Substitutions in an antibody Fv against a MIP18 family-like protein

Our target was a bacterial MIP18 family-like domain-containing protein: MSGLQINEAGSRTRPTRDALIEALCTVYDPEIPVNIYDLGLIYRLEVDAEGKVEVDMTLTAPACPVAGTLPHEVGRVIDAVPGVTDATIRLVWQPPWNQERMSDEAKFQLGLL

We started from this antibody Fv, numbered sequentially along each chain: VH: QVQLQESGPGLVKPSETLSLTCTVSGFSIRFSSRHWVRQAPGKGLEWLGVIAQSGTSYYNTPFTSRLTISVDTSKNQFSLKLSSVTAADTAVYYCARSELQALDHWGQGTLVTVSS VL: EIVLTQSPDFQSVTPKEKVTITCRASQSVNIYLHWYQQKPDQSPKLLIKHASTLVSGIPSRFSGSGSGTDFTLTINSLEAEDAATYYCQQSKSRLSTFGQGTKLEIK

The predicted pose of the binder on its target:
Amino acid sequence: MSGLQINEAGSRTRPTRDALIEALCTVYDPEIPVNIYDLGLIYRLEVDAEGKVEVDMTLTAPACPVAGTLPHEVGRVIDAVPGVTDATIRLVWQPPWNQERMSDEAKFQLGLL
Amino acid sequence: QVQLQESGPGLVKPSETLSLTCTVSGFSIRFSSRHWVRQAPGKGLEWLGVIAQSGTSYYNTPFTSRLTISVDTSKNQFSLKLSSVTAADTAVYYCARSELQALDHWGQGTLVTVSS
Amino acid sequence: EIVLTQSPDFQSVTPKEKVTITCRASQSVNIYLHWYQQKPDQSPKLLIKHASTLVSGIPSRFSGSGSGTDFTLTINSLEAEDAATYYCQQSKSRLSTFGQGTKLEIK
């Protein structure tokens, strides 16, 4: 019964939301020295029972040419989280990002708060 | 070409209020954080406080009861008032602005001596 | 309060040598650490922002590294004009603090 069998059939546990958020906090905007989670660029973060992760993210501006690499970086850090079996990163533009999506920490680092 | 310049009395009597103004040119101060930093003779840099774009102020712990930082955006100026001064407040006072919390522009500094 | 401790307090250095200065924070400041140079009778000048970003106009012999609690400023080939006092500063906290400074002199 017990703890061995509960965990050994799937020896991997599902990634936790906290672990996924920690990973996202390691990814920085190439122009703003604030991580993308605190900037409010993550619109959706879901993980299913098999450890498949879906991320909907945006950018601070639609025409940012260096941001083309940012979704790849997100995919890389999510893939490295224990328990992740697959990661799908989608770049979305609606609703448009604005400064109010930032955490208080991000607003502080930008000098707004 | 952003420039910051401190102005105010160079001599202040003990127990009185030290008052300095930072005049800024080449940039609107509305879009930055405005800081005061001081340096006692022969000593290191001491951060005094900041006023953020929102108008929120943060003051270093020893100064919370004596320090006020204020902004006059119409004159592109911000100011420092430090009340109840003693000889320990003798220092060069710098105004500075930050972008992303790094102090990228500094005034040239003004010496304020607290003496009878 | 986040205390920043620099090492060394003072160093006498020979031109062309590599110089390193360390800054240790009492708790994590992530990347929110900045380096300043102050020459005698001058205002401080920002050298490095956010741990490792070289400020425009600063010579490439200066570099910064680290994150969290341990940070290093490196001058790769010291020049005579680099004789100055160097300060680290953290902006992770609403209450910013400076290190005590490191004075570099030319031998």
């Amino acid at each position: 019964m017990s703890g061995l069998q509960i965990n050994e059939a799937g020896s991997r546990t599902r990634p936790t939301r906290d672990a996924l958020i920690e990973a996202l906090c390691t990814v920085y905007d190439p122009e703003i020295p604030v991580n993308i989670y605190d900037l409010g660029l993550i619109y959706r973060l879901e993980v299913d029972a098999e450890g498949k992760v879906e991320v909907d993210m945006t950018l601070t501006a639609p025409a940012c040419p260096v941001a083309g690499t940012l979704p790849h970086e997100v995919g890389r850090v999510i893939d490295a989280v224990p328990g992740v079996t697959d990661a799908t990163i989608r770049l979305v533009w609606q609703p448009p990002w604005n400064q109010e999506r930032m955490s208080d920490e991000a607003k502080f680092q930008l000098g707004l708060l | 070409q952003v420039q910051l310049q401190e102005s105010g009395p160079g001599l202040v009597k003990p127990s009185e209020t030290l008052s300095l103004t930072c005049t800024v040119s080449g940039f609107s101060i509305r879009f930055s954080s405005r800081h005061w930093v001081r340096q006692a003779p022969g000593k290191g840099l001491e951060w005094l406080g900041v006023i953020a774009q929102s108008g929120t102020s943060y003051y270093n712990t020893p100064f919370t009861s004596r320090l006020t930082i204020s902004v006059d955006t119409s004159k592109n100026q911000f100011s420092l008032k430090l009340s109840s001064v003693t000889a320990a407040d003798t220092a060069v006072y710098y105004c500075a602005r930050s972008e992303l919390q790094a102090l990228d522009h500094w005034g040239q500094g003004t010496l304020v001596t607290v003496s009878s | 309060e986040i205390v920043l401790t620099q090492s060394p307090d003072f160093q006498s250095v020979t031109p062309k040598e590599k110089v390193t200065i360390t800054c240790r924070a009492s708790q994590s400041v992530n990347i929110y650490l900045h380096w300043y140079q102050q020459k005698p009778d001058q205002s401080p000048k920002l050298l490095i922002k956010h741990a490792s970003t070289l400020v425009s106009g600063i010579p490439s012999r200066f570099s910064g590294s680290g994150s969290g609690t341990d940070f290093t400023l490196t001058i790769n080939s010291l020049e005579a004009e680099d004789a100055a006092t160097y300060y680290c500063q953290q902006s992770k906290s609403r209450l910013s603090t400076f290190g005590q400074g490191t004075k570099l002199e030319i031998k």

Everything said here about structures and binding comes from computational prediction, not from measurement.

The first trial combined heavy Y58W, light S91R and light R94L. Heavy Y58 lay against target F108 and L113, the light S91 backbone hydrogen-bonded to target Q109, and light R94 formed a salt bridge with target E105 while touching F108. With these substitutions applied, predicted binding went down sharply. The variant could not be placed reliably, so no single change could be blamed, and the starting design remained our reference.

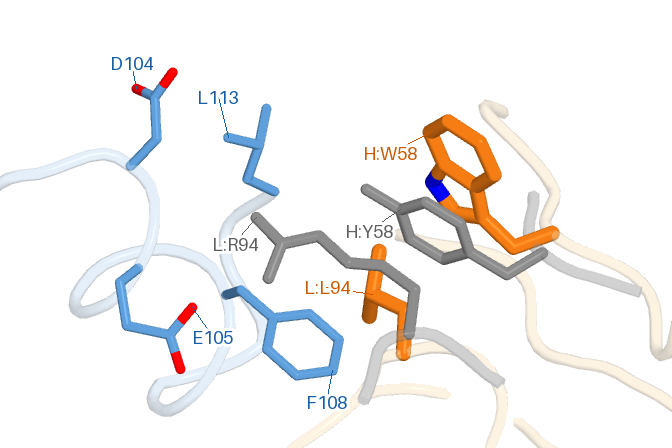
Light R94L and heavy Y58W are laid onto the earlier pose near target D104, E105, F108 and L113, with old side chains gray, new ones orange and target residues blue. Only one of the repeated predictions is pictured each time, with dashes for its possible hydrogen bonds; the text counts only contacts that most of the models share.

Trial 2 made heavy S33E, at a serine that just grazed target G111. With it in place, the binder appeared in the prediction to fall far short of the reference. No dependable binding geometry emerged. Perhaps a long, charged side chain did not fit so close to the target backbone.

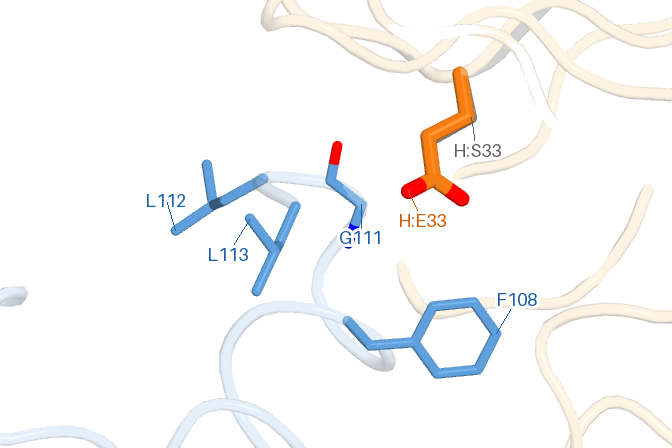
Heavy S33E is laid onto the earlier pose beside target F108, G111, L112 and L113.

Trial 3 brought together heavy F31G, Q53R and S98A. Only heavy Q53 had steady contacts, resting against target G111 and L112 and bonding backbone to backbone with G111. The variant's predicted grip loosened. Its position on the target was too uncertain to show why.

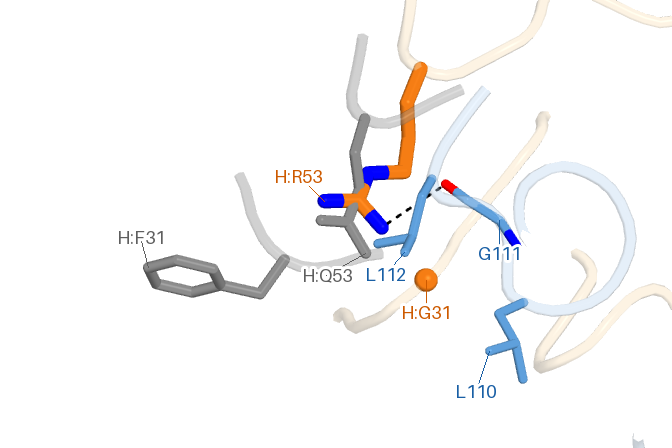
Heavy Q53R and F31G are shown with target L110, G111 and L112.

In trial 4 we evaluated light K92Y, where the lysine brushed target E105, F108 and Q109. The result was predicted to be a much looser binder than the reference. No trustworthy complex was found, but the ring may have been too bulky, or the positive charge useful near target E105.

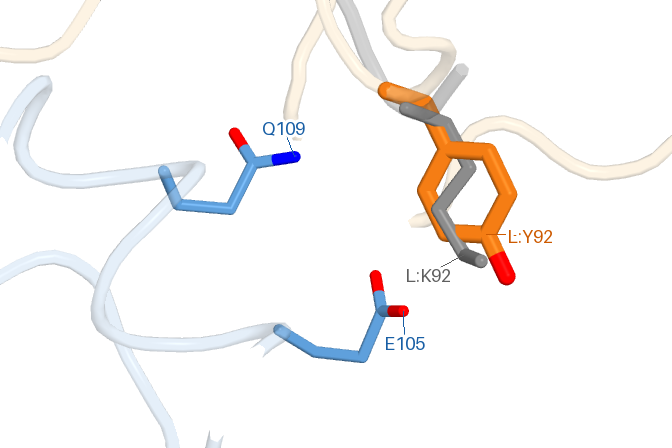
Light K92Y is shown with target E105 and Q109.

Trial 5 paired heavy Y58F with light R94F. Both old residues touched target F108, the tyrosine also reaching target L113 and the arginine pairing with target E105. The prediction flagged a possible large loss of affinity. The placement was unresolved, and either the missing hydroxyl or the missing charge might have mattered.

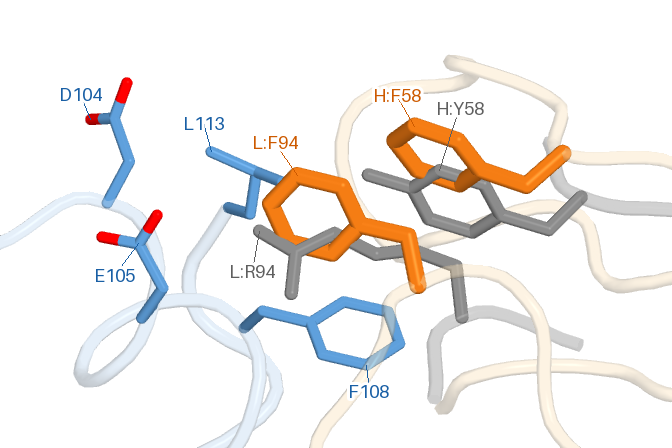
Light R94F and heavy Y58F appear with target D104, E105, F108 and L113.

Trial 6 made heavy S57T and L100M. The serine had no lasting contact, while the leucine sat against target P33 and L110. When these were applied, predicted binding went up, and the variant became the reference. Heavy T57 still made no steady contact, and heavy M100 kept the leucine's partners. The flexible methionine may have fitted that nonpolar patch better, though neither substitution was tested alone.

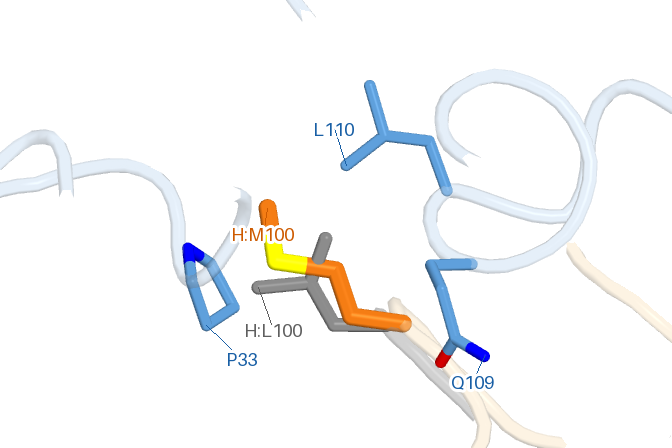
Heavy L100M is shown with target P33, Q109 and L110.

Trial 7 changed only that methionine, next to target P33 and L110, through heavy M100F. With it in place, the modelled binder appeared to outbind the reference, and we carried it forward. The phenylalanine met the same residues, so the likely explanation was a closer fit. Aromatic rings often stack well against proline and offer leucine a broad hydrophobic face.

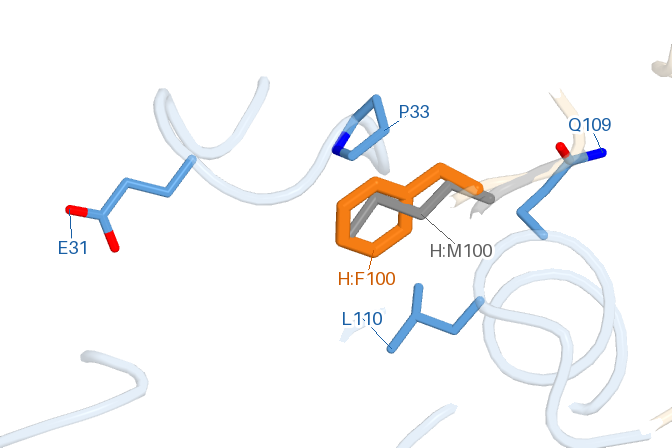
Heavy M100F is shown with target E31, P33, Q109 and L110.

Trial 8 combined heavy T56W and light H50R. The threonine skimmed target L113, and the histidine leaned on target P33. The computed grip of this variant loosened greatly. Either larger side chain could have crowded the interface, but there was no reliable structure to confirm that.

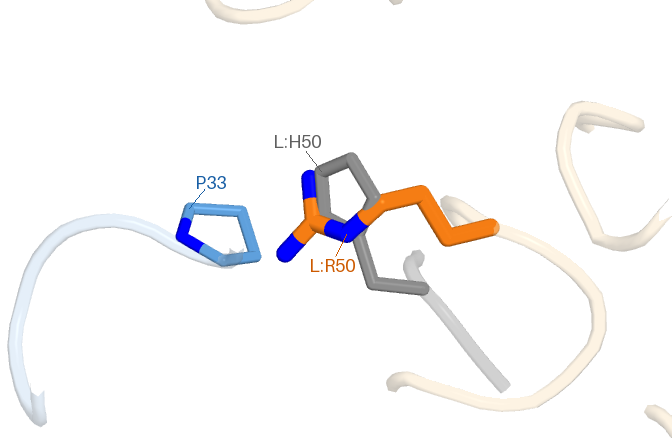
Light H50R appears beside target P33.

Trial 9 evaluated heavy R30S, heavy S54D and light Y32H. Heavy R30 had no steady partner. Heavy S54 touched target L113 and hydrogen-bonded to the target L112 backbone through both its backbone and its hydroxyl. Light Y32 bonded to the target P33 backbone and lay against Q109. The resulting binder was predicted to be about as tight as the reference, which we kept. Heavy D54 lost only the side-chain bond, and light H32 now bonded to target Q109 instead of P33. Gains and losses may have cancelled.

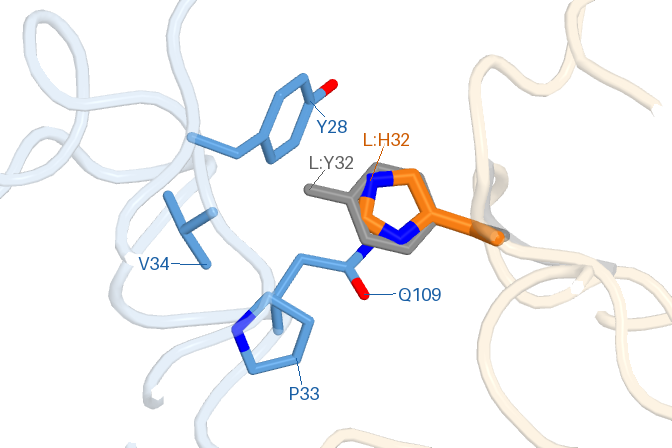
Light Y32H is shown with target Y28, P33, V34 and Q109.

Trial 10 made heavy Q53H and S54V, at neighbors whose backbones paired with those of target G111 and L112. The prediction raised a flag for a possible steep drop in affinity. The complex could not be modelled with confidence. A branched valine might have disturbed that pairing, but the histidine could also have contributed.

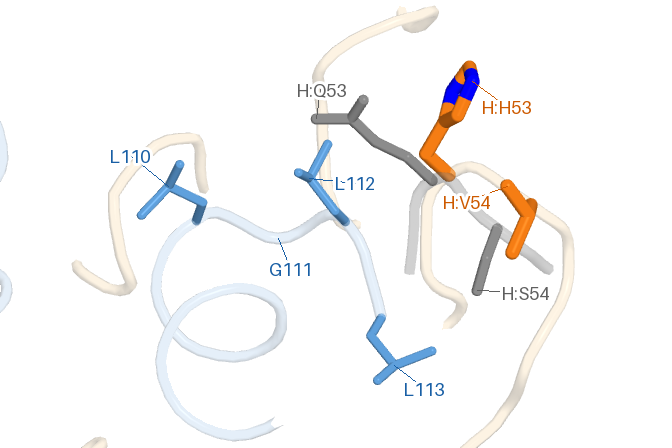
Heavy Q53H and S54V are laid onto the earlier pose with target L110, G111, L112 and L113.

Trial 11 was light I31N, at an isoleucine nestled against target Y28 and P33. This form was predicted to perform worse than the reference. The asparagine kept target Y28 but lost P33, and neighboring light Y32 lost its bond to that proline's backbone. The isoleucine's nonpolar bulk had probably helped seat this loop.

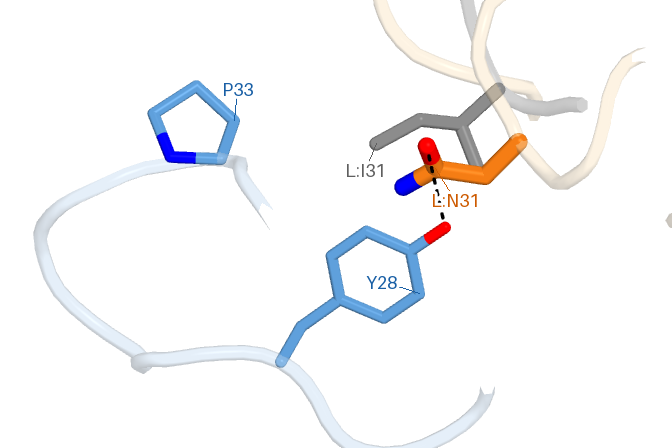
Light I31N is shown with target Y28 and P33.

Trial 12 combined heavy S54D, light N30A and light Y32H. The serine and tyrosine bonded to the backbones of target L112 and P33, respectively, and the asparagine grazed target Y28. With these applied, predicted binding rose, and all three entered the reference. Heavy D54 kept the backbone pairing, light H32 bonded to target Q109, and light A30 stayed marginal, while heavy S33 lost a hydrogen bond to the target G111 backbone. The difference from trial 9 lay in adding light N30A, retaining heavy R30, or both, and the contacts did not tell us which.

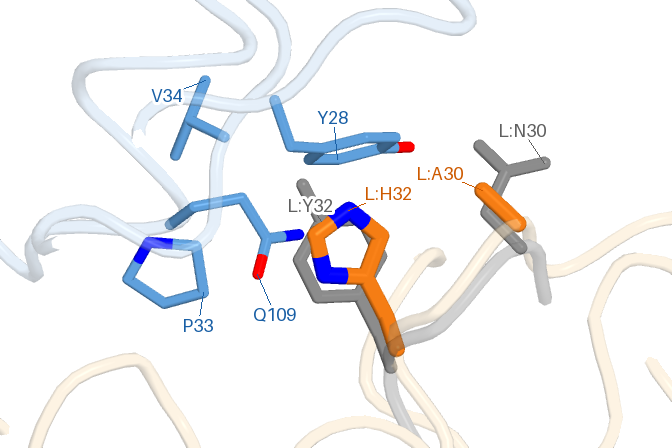
Light Y32H and N30A appear with target Y28, P33, V34 and Q109.

Trial 13 made heavy D54I, where the aspartate shared a backbone bond with target L112 and touched L113. With isoleucine in place, the modelled binder appeared to underperform the reference. The contacts survived unchanged, leaving the loss unexplained, although this loop may prefer a small polar residue to a branched, hydrophobic one.

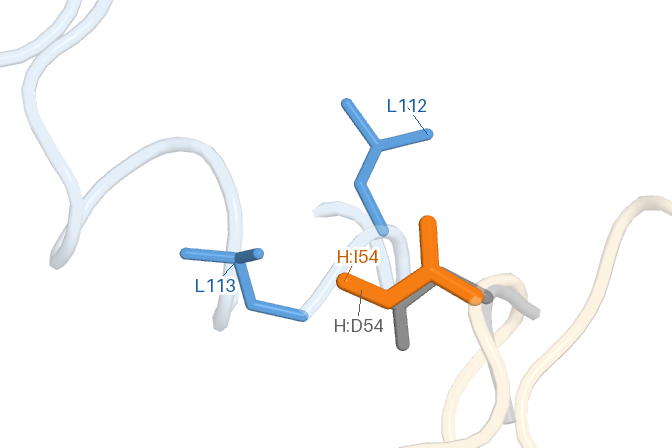
Heavy D54I is shown with target L112 and L113.

Trial 14 paired heavy F100H with light I31L. Both old residues met target P33, the phenylalanine also contacting target L110 and the isoleucine target Y28. The predicted grip slackened drastically. No clear pose was obtained. A polar histidine may have suited the hydrophobic patch poorly, though leucine's different shape could also have hurt.

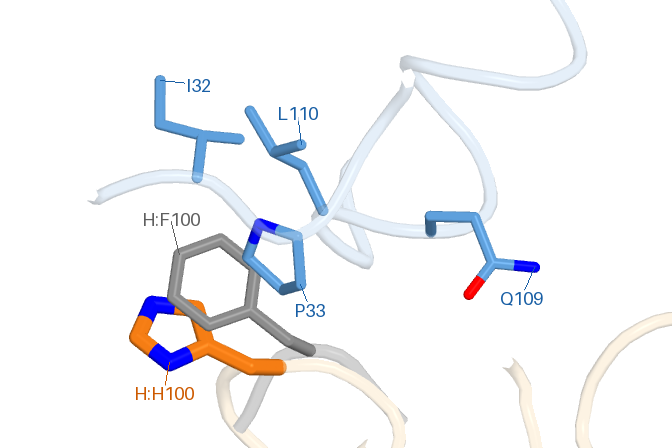
Heavy F100H is laid onto the earlier pose with target I32, P33, Q109 and L110.

In trial 15 we evaluated heavy Q101W. The glutamine hydrogen-bonded to the target F108 backbone and lay along F108 and Q109. The result was computed to be a looser binder than the reference. Tryptophan preserved those interactions, and light K92 gained a salt bridge with target E105, so the contacts did not account for the decline.

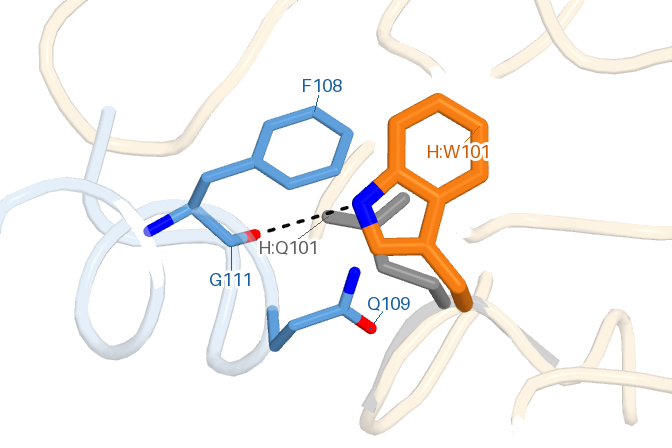
Heavy Q101W is shown with target F108, Q109 and G111.

Trial 16 made heavy Q53L, heavy T56D and light R94L. The glutamine held target G111 and L112, the threonine brushed target L113, and the arginine engaged target E105 and F108. The prediction flagged a possible major loss of affinity. Heavy L53 touched only target G111, without the backbone bond, heavy D56 had no stable partner, and light L94 retained only target F108. Heavy D54 also lost its bond to target L112, heavy A52 left target L113, and heavy Y58 left target F108. The target's tail seemed to have partly slipped free, and a new salt bridge from light K92 to target E105 did not compensate.

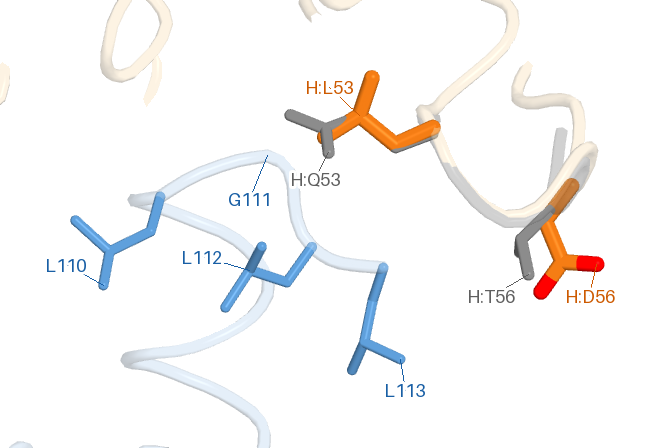
Heavy Q53L and T56D appear with target L110, G111, L112 and L113.

Trial 17 combined heavy F100W, light I31H and light R94T. On the target, the phenylalanine contacted P33 and L110, the isoleucine Y28 and P33, and the arginine E105 and F108. This form was predicted to perform far worse than the reference. Heavy W100 additionally reached target I32, V34, M102 and Q109, and light H31 traded packing against target P33 for a bond to its backbone. Light T94 kept target F108, while the salt bridge with target E105 passed to light K92. The tryptophan's wider reach may have meant crowding, or been outweighed by the other changes.

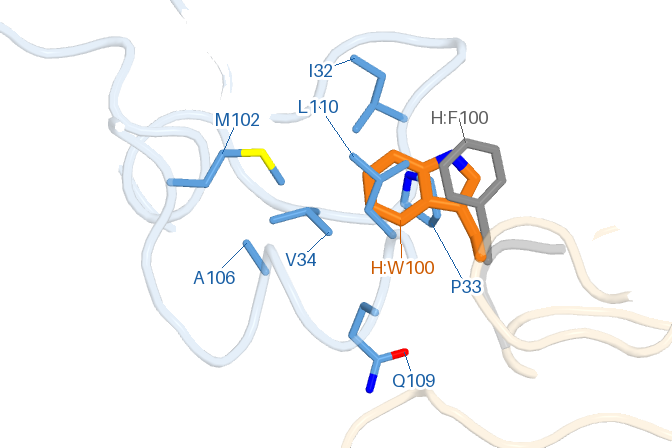
Heavy F100W is shown with target I32, P33, V34, M102, A106, Q109 and L110.

Trial 18 was light S93I, at a serine in glancing contact with target F108. When it was applied, predicted binding went down. The isoleucine made no closer contact, but heavy Y58 came away from target F108, and light K92 replaced light R94 as the partner of target E105. The added bulk probably shifted the loop.

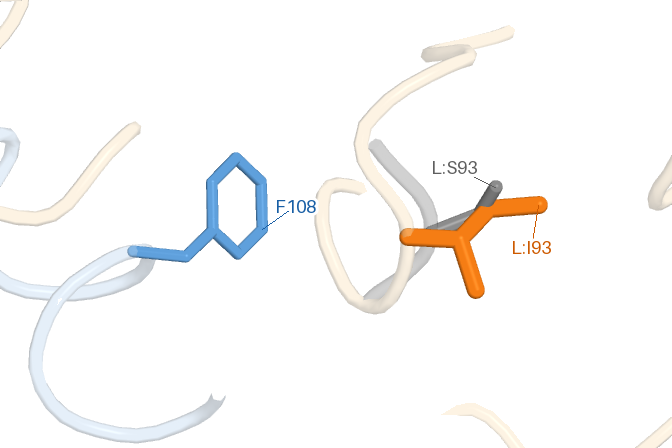
Light S93I appears beside target F108.

The best design overall came from trial 12, carrying heavy S54D, S57T and L100F with light N30A and Y32H. It was predicted to bind far better than the start, through a confidently modelled interface, and this was its sequence: VH: QVQLQESGPGLVKPSETLSLTCTVSGFSIRFSSRHWVRQAPGKGLEWLGVIAQDGTTYYNTPFTSRLTISVDTSKNQFSLKLSSVTAADTAVYYCARSEFQALDHWGQGTLVTVSS VL: EIVLTQSPDFQSVTPKEKVTITCRASQSVAIHLHWYQQKPDQSPKLLIKHASTLVSGIPSRFSGSGSGTDFTLTINSLEAEDAATYYCQQSKSRLSTFGQGTKLEIK

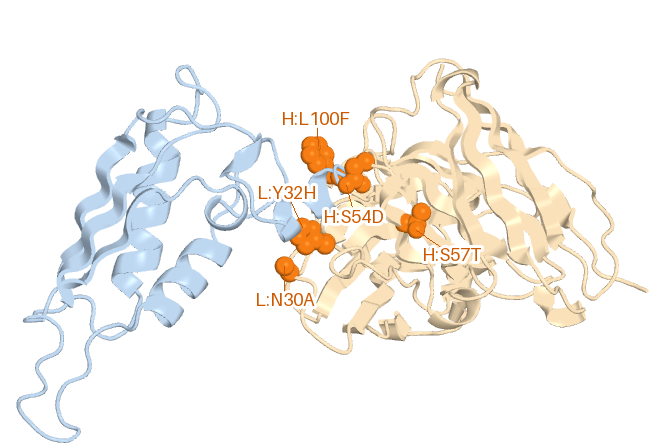
The whole final complex shows the target in pale blue and the binder in pale orange, with side chains that differ from the start as orange spheres.

So what did this target want? Around target Y28, P33 and L110, the predictions favored well-fitted hydrophobic side chains: phenylalanine at heavy 100 and isoleucine at light 31, with light H50 alongside. Along the target's tail, from G111 to L113, they favored backbone pairing through heavy Q53 and a small polar residue, aspartate or serine, at heavy 54, with heavy A52 and Y58 against target L113.

Around target F108 and Q109, the favored design used the ring of heavy Y58 and hydrogen bonds from heavy Q101, light H32 and the light S91 backbone. It met target E105 with arginine at light 94. Every variant lacking that arginine was predicted to bind far worse, although it was never replaced alone.

The predictions argued against glutamate at heavy 33, tyrosine at light 92 and isoleucine at light 93, all positions where little contact did not mean freedom to change. They also disfavored asparagine at light 31, isoleucine at heavy 54 and tryptophan at heavy 101. Overall, they favored refining the hydrophobic fit while preserving the backbone pairing and the arginine's salt bridge.